# A nanobody against a winged helix-turn-helix regulator

The target is a winged helix-turn-helix transcriptional regulator from a Nitrososphaerota archaeon.

Target sequence: MGLGWGEDADLSKRGASRDLELARALIQEERLRMVRILQRGKKNISELAGETKLDRATVSYHLAVLEKNGIVASRYEMLREPRSKGKIGRYYEVNKGTLAKAFQALDRLREEIEPELSP

Starting nanobody, numbered sequentially along the chain: AVQLQASGGGFVQPGGSLRLSCAASGFTFSISNMGWFRQAPGKEREFVSAISSSGGSTYYADSVKGRFTISRDNSKNTVYLQMNSLRAEDTATYYCAAIVEDDDDDYDDVYWGQGTQVTVSS

Computed backbone of the complex, before any changes:
Amino acid sequence: MGLGWGEDADLSKRGASRDLELARALIQEERLRMVRILQRGKKNISELAGETKLDRATVSYHLAVLEKNGIVASRYEMLREPRSKGKIGRYYEVNKGTLAKAFQALDRLREEIEPELSP
Amino acid sequence: AVQLQASGGGFVQPGGSLRLSCAASGFTFSISNMGWFRQAPGKEREFVSAISSSGGSTYYADSVKGRFTISRDNSKNTVYLQMNSLRAEDTATYYCAAIVEDDDDDYDDVYWGQGTQVTVSS
């Protein structure tokens, strides 16, 4: 009985709730900028901060949101140096499959609200 | 001093499984990120997997994703690597490592201990 109960938000709510989570994670000005940059290649936090002109803490926060939702993934790369201990770099890259799912989620949300806008 | 002892290696057939363990001491394990690295003969040491201090974030090299699972037990100061669907290409010495973040750098320091041999062969 409740509002929206018999609609698209019913047991598909796990799908619709996930769609909303992905959309929220992607559709934010700074996160969209970071995703565009990462589409061209993996970057570390300093590179992202420089290209977005944001401080490192802001970049780290937004990367955490993207990573929690699977839109980006961090990778480790060994630094080749002759030392008794190593160094490792942490880089981020887009998960193309999850990014595609995020845009599909947006398409589904649009269709729920305005089905006549479907191409 | 940081001490990291990996164990659980051995000989296994392709498709088989092994579970590596790493006992850690000489540092505050519960606030340290941990990882696994490997080195095949004639190759450079490469990253395999990492886990955050809380266990909330895990990371995997593409070559092992979906087959390997990293975990940790902070009450035992131990990190684990469950390796499933093993392939000949996974043959290497596996090293447990502590990963120490550096606030002013994009690079973290890595401290590794002695490794354990994993051999995947029919």

Every structure and every effect on binding described here is a computed prediction, not a measurement.

## CDR2 and CDR3 along the target's strands

Problem: Explain what p.Tyr107Gln does to the nanobody's binding.

Solution: It leaves predicted binding about unchanged. In CDR3, Tyr107 rests against target Ile88 and Gly89 and hydrogen-bonds to target Tyr91. The mutant cannot be placed reliably, so contacts do not explain the tolerance. The parent sequence, the best design so far, keeps tyrosine.

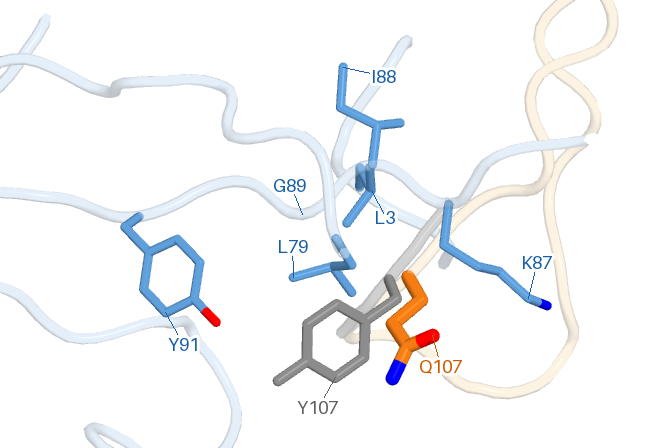
The p.Tyr107Gln site, with the old side chain gray, the new one orange, and target residues including Ile88, Gly89 and Tyr91 blue. In every panel, a dashed line is a polar contact in that particular model; the description keeps to bonds found in a majority of the models.

Problem: How does p.Tyr59Arg change affinity for the target?

Solution: It raises predicted affinity, and Arg59 enters the parent sequence. The CDR2 tyrosine lies against target Ser74, Tyr76 and Arg90, whereas arginine hydrogen-bonds to both the backbone and side chain of Ser74. Binder Asp108 also gains a hydrogen bond to target Tyr76. These polar contacts plausibly outweigh the lost packing.

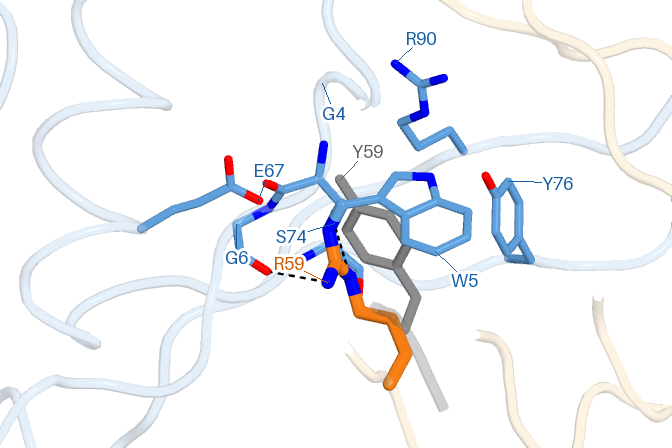
The p.Tyr59Arg site beside target Ser74, Tyr76 and Arg90.

Problem: What is the joint effect of p.Arg59Trp, p.Ile99Phe and p.Asp109Glu on binding?

Solution: Neutral, as modelled. Trp59 keeps the bonds to target Ser74 and adds packing against Tyr76 and Arg90. Phe99 reaches target Ile88 as well as Tyr76, and Glu109 preserves a salt bridge to target Lys87. However, binder Asp105 and Asp106 lose contacts with target Ile45, and Asp106 its backbone bond to target Arg90, perhaps cancelling the gains. The parent sequence stands.

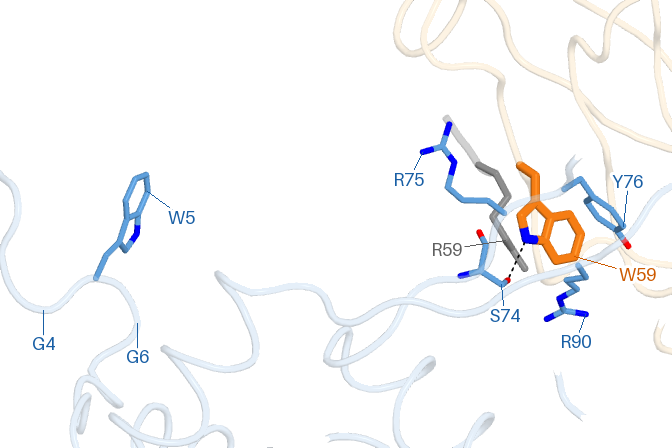
The p.Arg59Trp site with target Ser74, Tyr76 and Arg90.

Problem: Weaker or stronger: the binder with p.Arg59Tyr, p.Glu101Tyr and p.Asp109Glu?

Solution: Far weaker in the prediction, so none is kept. In the parent sequence, Arg59 bonds to target Ser74, Glu101 grazes target Arg90, and Asp109 pairs with target Lys87. Undoing the earlier gain at position 59 probably contributes, but the mutant has no dependable pose and the three effects cannot be separated.

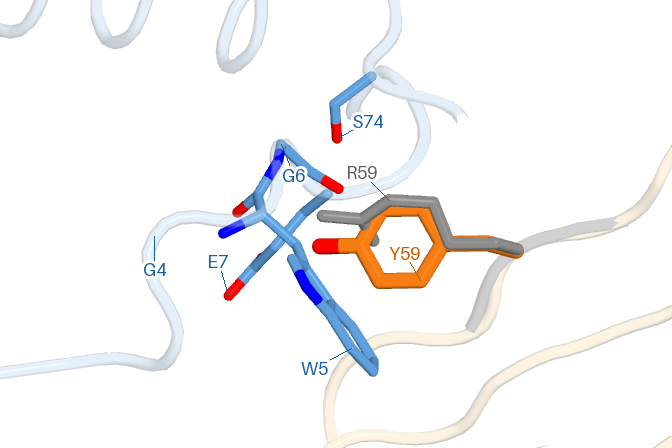
The p.Arg59Tyr site near target Ser74, with the mutant laid onto the earlier pose.

Problem: Does p.Ser57Lys confer improved recognition of the target?

Solution: No, predicted recognition worsens, and serine stays. Ser57 in CDR2 has no consistent target contact at this stage, and the mutant's placement is uncertain, so the contacts offer no explanation.

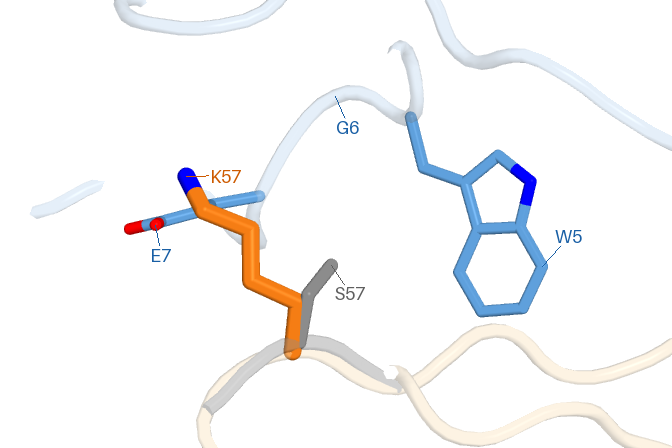
The p.Ser57Lys mutant laid onto the earlier pose, near target Trp5, Gly6 and Glu7.

Problem: I'm curious whether p.Arg59Asn, p.Tyr107Ile and p.Asp108Met leave the target bound more firmly than the parent sequence does.

Solution: Yes, more firmly by prediction, and all three are carried forward. The pose shifts, and Asn59 trades arginine's bonds for packing against target Ala73 and Ser74 and a hydrogen bond to Glu93. Ile107 still touches target Leu79 but meets Lys87 in place of Gly89. Met108 keeps the backbone bond to target Ile88 and lies along Arg90, giving up aspartate's salt bridge there and its bond to target Tyr76.

Elsewhere, binder Phe47 gains packing with target Arg75, and binder Ile99 with target Ile88, while binder Asp102 and Asp105 lose salt bridges. No single substitution can take the credit.

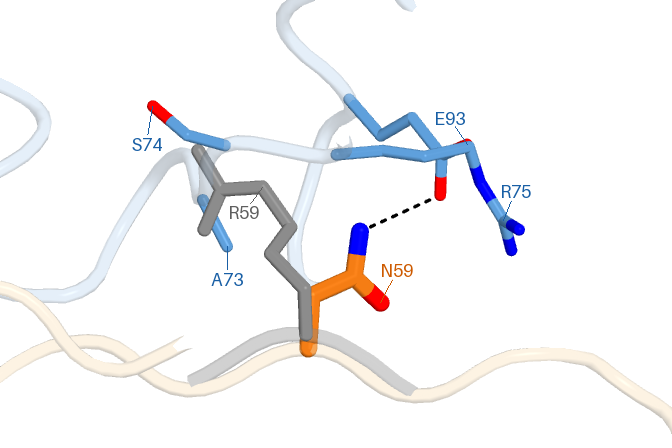
The p.Arg59Asn site with target Ala73, Ser74 and Glu93, the old binder laid onto the new pose.

## The surface around target Tyr76 and Ile88

Problem: Explain what p.Ser57Asn, p.Ile99Phe and p.Ile107Tyr together do to binding.

Solution: They impair predicted binding and are dropped. Asn57 still touches target Glu67 but lacks the hydrogen bond that serine now makes to the target's Val72 backbone. Tyr107 retains target Leu79 but loses Lys87, while Phe99 keeps both of isoleucine's partners. Either loss, or the bulkier ring at 99, could be responsible.

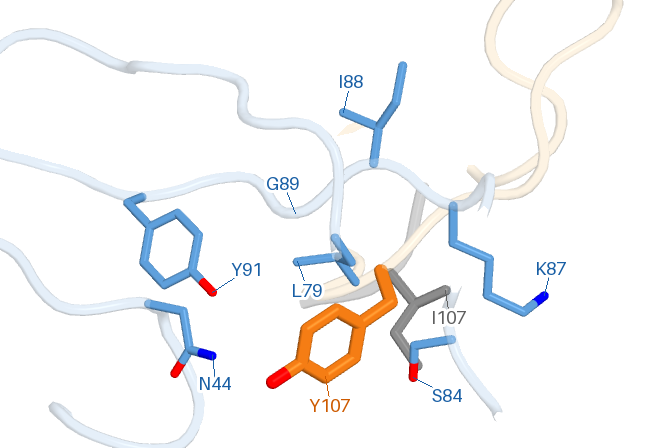
The p.Ile107Tyr site with target Leu79 and Lys87.

Problem: How do p.Ser52Arg, p.Ile99Met and p.Val110Phe change affinity?

Solution: They lower computed affinity sharply, and the parent sequence is retained. Binder Ser52 has no stable contact, whereas Arg52 brings a positive charge close to target Arg90. Met99 still meets target Tyr76 and Ile88. Phe110 extends beyond valine's partner, target Ile88, to Met78, Gly86 and Lys87, and the pose moves. Repulsion and crowding are both plausible causes.

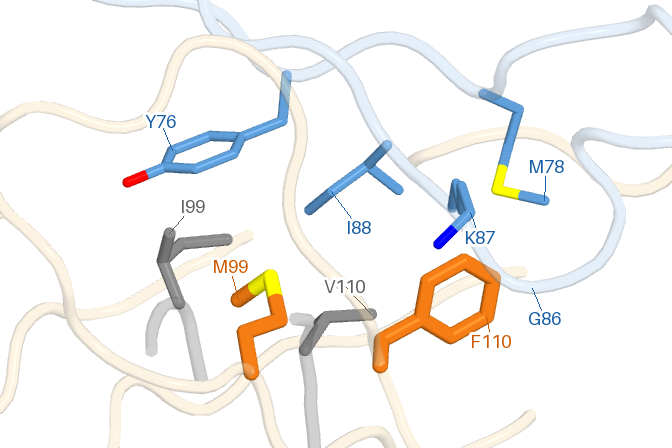
The p.Val110Phe and p.Ile99Met sites with target Tyr76, Met78 and Ile88.

Problem: What is the effect of p.Ile99Leu on binding?

Solution: Negative, and strongly so in the prediction; isoleucine stays. Leucine keeps contact with target Tyr76 but loses Ile88, and binder Phe47 parts from target Arg75. New hydrogen bonds from binder Ser57 and Asp106 do not appear to compensate. Because these side chains are isomers, shape seems to matter here beyond hydrophobicity.

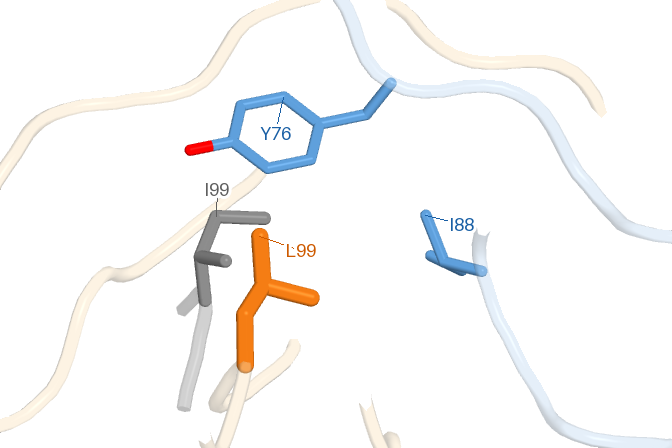
The p.Ile99Leu site with target Tyr76 and Ile88.

Problem: Weaker or stronger: the binder with p.Asn59Trp, p.Ile99Leu and p.Asp106Tyr?

Solution: Weaker, as predicted by the model, so the set is discarded. Trp59 bonds to target Ser74 instead of Glu93, and Leu99 again misses target Ile88. Tyr106 leans on target Ile45 and Arg90, forfeiting aspartate's hydrogen bonds to Ile45 and Ser46 and its salt bridge to Arg56. Leu99 is unfavorable alone, so the share of the other two is unclear.

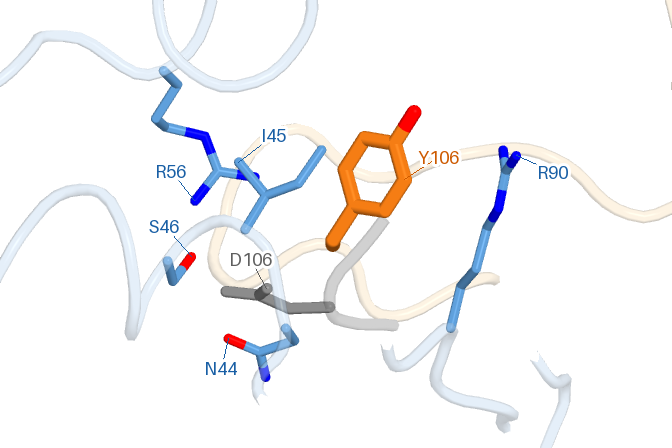
The p.Asp106Tyr site with target Ile45, Ser46, Arg56 and Arg90.

Problem: Do p.Ser57Leu, p.Asn59Glu and p.Ile99Val improve recognition of the target?

Solution: No, modelled recognition becomes much worse, and none is adopted. No trustworthy pose emerges. Leu57 lacks the hydroxyl that could bond to target Val72, Glu59 might repel asparagine's partner, target Glu93, and Val99 has less reach toward target Tyr76 and Ile88, but these explanations are conjecture.

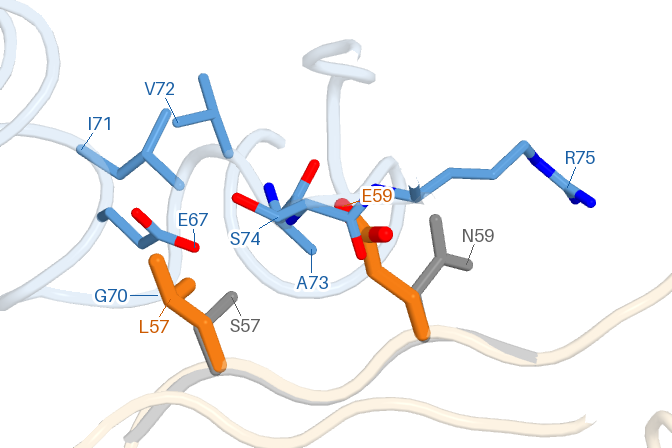
The p.Asn59Glu and p.Ser57Leu sites laid onto the earlier pose, near target Glu67, Val72 and Ser74.

Problem: I'd appreciate your insight: does p.Val110Ser hold the target more firmly than the parent sequence does?

Solution: No, it is expected to hold far less firmly, so valine remains. Serine still touches target Ile88, and binder Trp112 gains contact with it too. The contacts alone do not explain the drop, though a small polar side chain presumably covers this hydrophobic residue poorly.

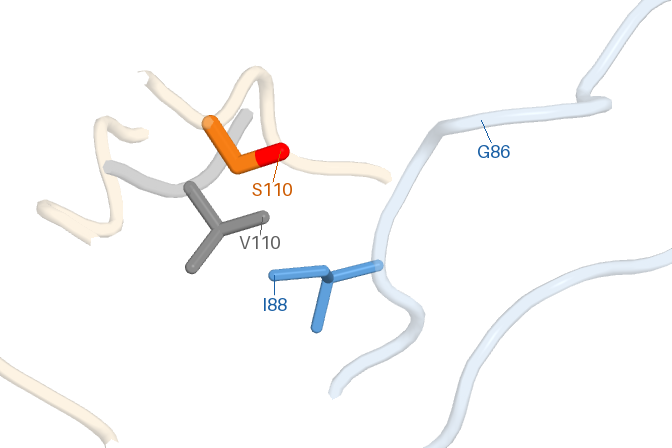
The p.Val110Ser site with target Gly86 and Ile88.

Problem: Explain what p.Ile99Ala does to binding.

Solution: It impairs computed binding and is not kept. Alanine loses isoleucine's contacts with target Tyr76 and Ile88, and the pose shifts. Binder Met108 and Trp112 now pack against Ile88, which may soften the loss, while binder Phe47 leaves target Arg75.

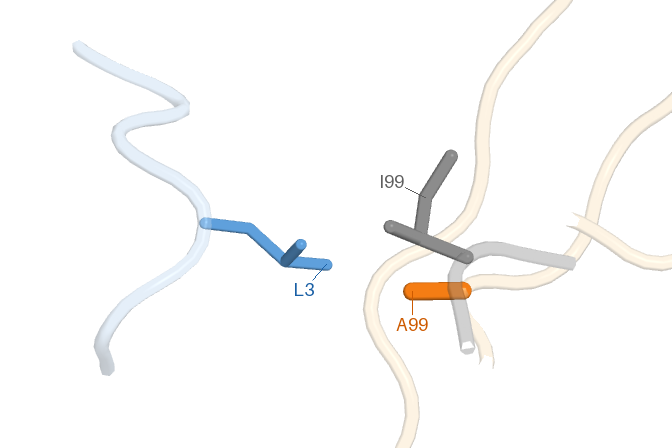
The p.Ile99Ala site with target Leu3, the old binder laid onto the new pose.

## The CDR3 stretch from 106 to 110

Problem: How does p.Asp106Ile change affinity for the target?

Solution: It lowers predicted affinity, so aspartate stays. Asp106 accepts backbone hydrogen bonds from target Ile45 and Ser46 at the start of a helix, a natural site for a negative charge, and pairs with target Arg56. Isoleucine merely touches Ser46, so losing this polar network is the likely cost.

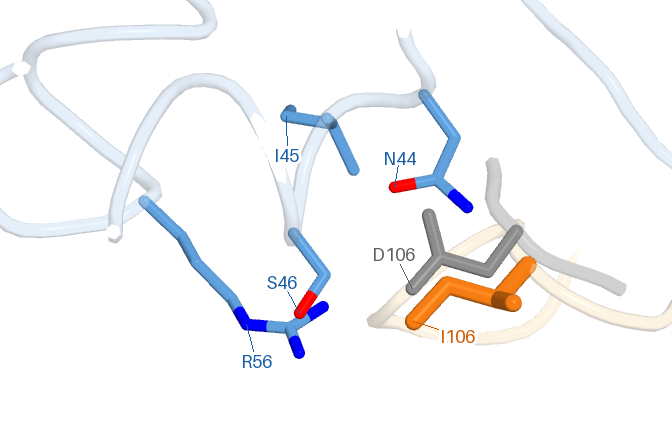
The p.Asp106Ile site with target Asn44, Ile45, Ser46 and Arg56.

Problem: How does p.Val110Trp affect binding?

Solution: Negatively, by a large predicted margin, and the parent sequence is unchanged. Valine sits against target Ile88, whereas the mutant has no reliable placement. Tryptophan may simply be too large for the site.

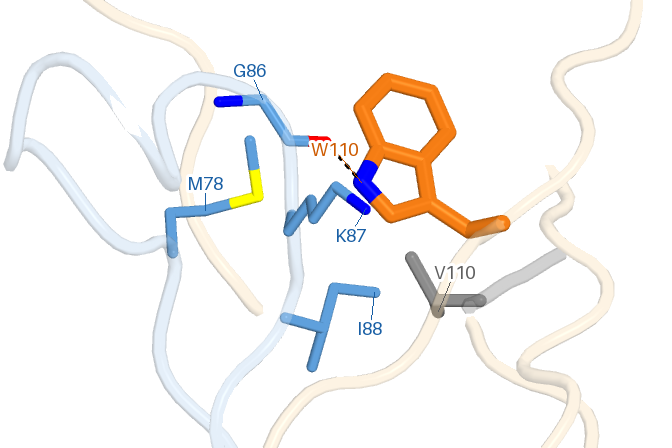
The p.Val110Trp site with target Met78, Gly86, Lys87 and Ile88.

Problem: Weaker or stronger: the binder with p.Met108Glu?

Solution: Far stronger in the prediction, and Glu108 joins the parent sequence. Glutamate keeps methionine's backbone bond to target Ile88 and its packing along Arg90, and adds a salt bridge to that arginine. Combining length with negative charge probably explains the gain. Binder Asp102 and Asp109 also gain contacts with target Lys87, and binder Asp106 regains its backbone bond to target Arg90. Binder Ile99 loses target Ile88, so that contact alone is unlikely to explain the preference for isoleucine.

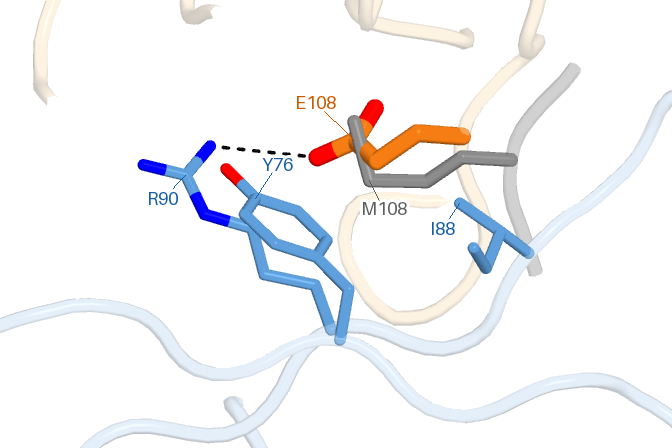
The p.Met108Glu site with target Tyr76, Ile88 and Arg90.

## The whole interface

The best design overall carries p.Tyr59Asn, p.Tyr107Ile and p.Asp108Glu relative to the start, and is predicted to bind far better.

Final sequence: AVQLQASGGGFVQPGGSLRLSCAASGFTFSISNMGWFRQAPGKEREFVSAISSSGGSTNYADSVKGRFTISRDNSKNTVYLQMNSLRAEDTATYYCAAIVEDDDDDIEDVYWGQGTQVTVSS

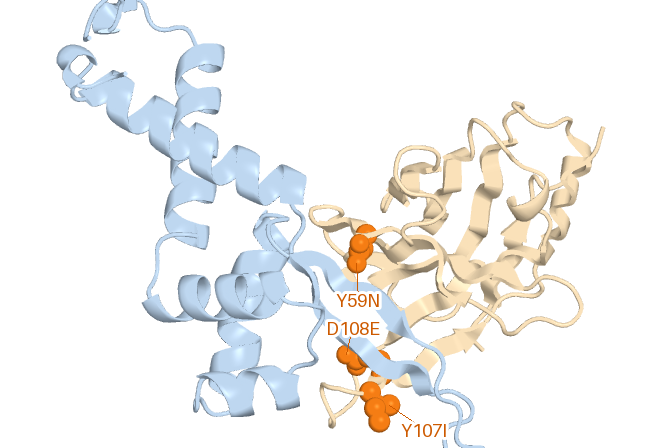
The final complex, with the target pale blue, the binder pale orange, and side chains that differ from the start as orange spheres.

The predictions favor an acidic CDR3 facing the target's basic residues. Binder Asp106 caps the target helix at Ile45 and Ser46 and pairs with Arg56, binder Glu108 pairs with target Arg90, and binder Asp102 and Asp109 meet target Lys87. Alongside, the branched Ile99 and Val110 join framework Phe37, Phe47 and Trp112 in covering target Tyr76, Met78 and Ile88. In CDR2, Ser57 and a hydrogen-bonding residue at 59 suit the target strand from Val72 to Ser74. Binder position 107 appears more tolerant.

The predictions disfavor a hydrophobic residue at binder position 106, leucine or alanine at 99, serine or a bulky aromatic at 110, and lysine at 57. A positive charge near target Arg90 is also suspect, though it appears only in combination with other substitutions.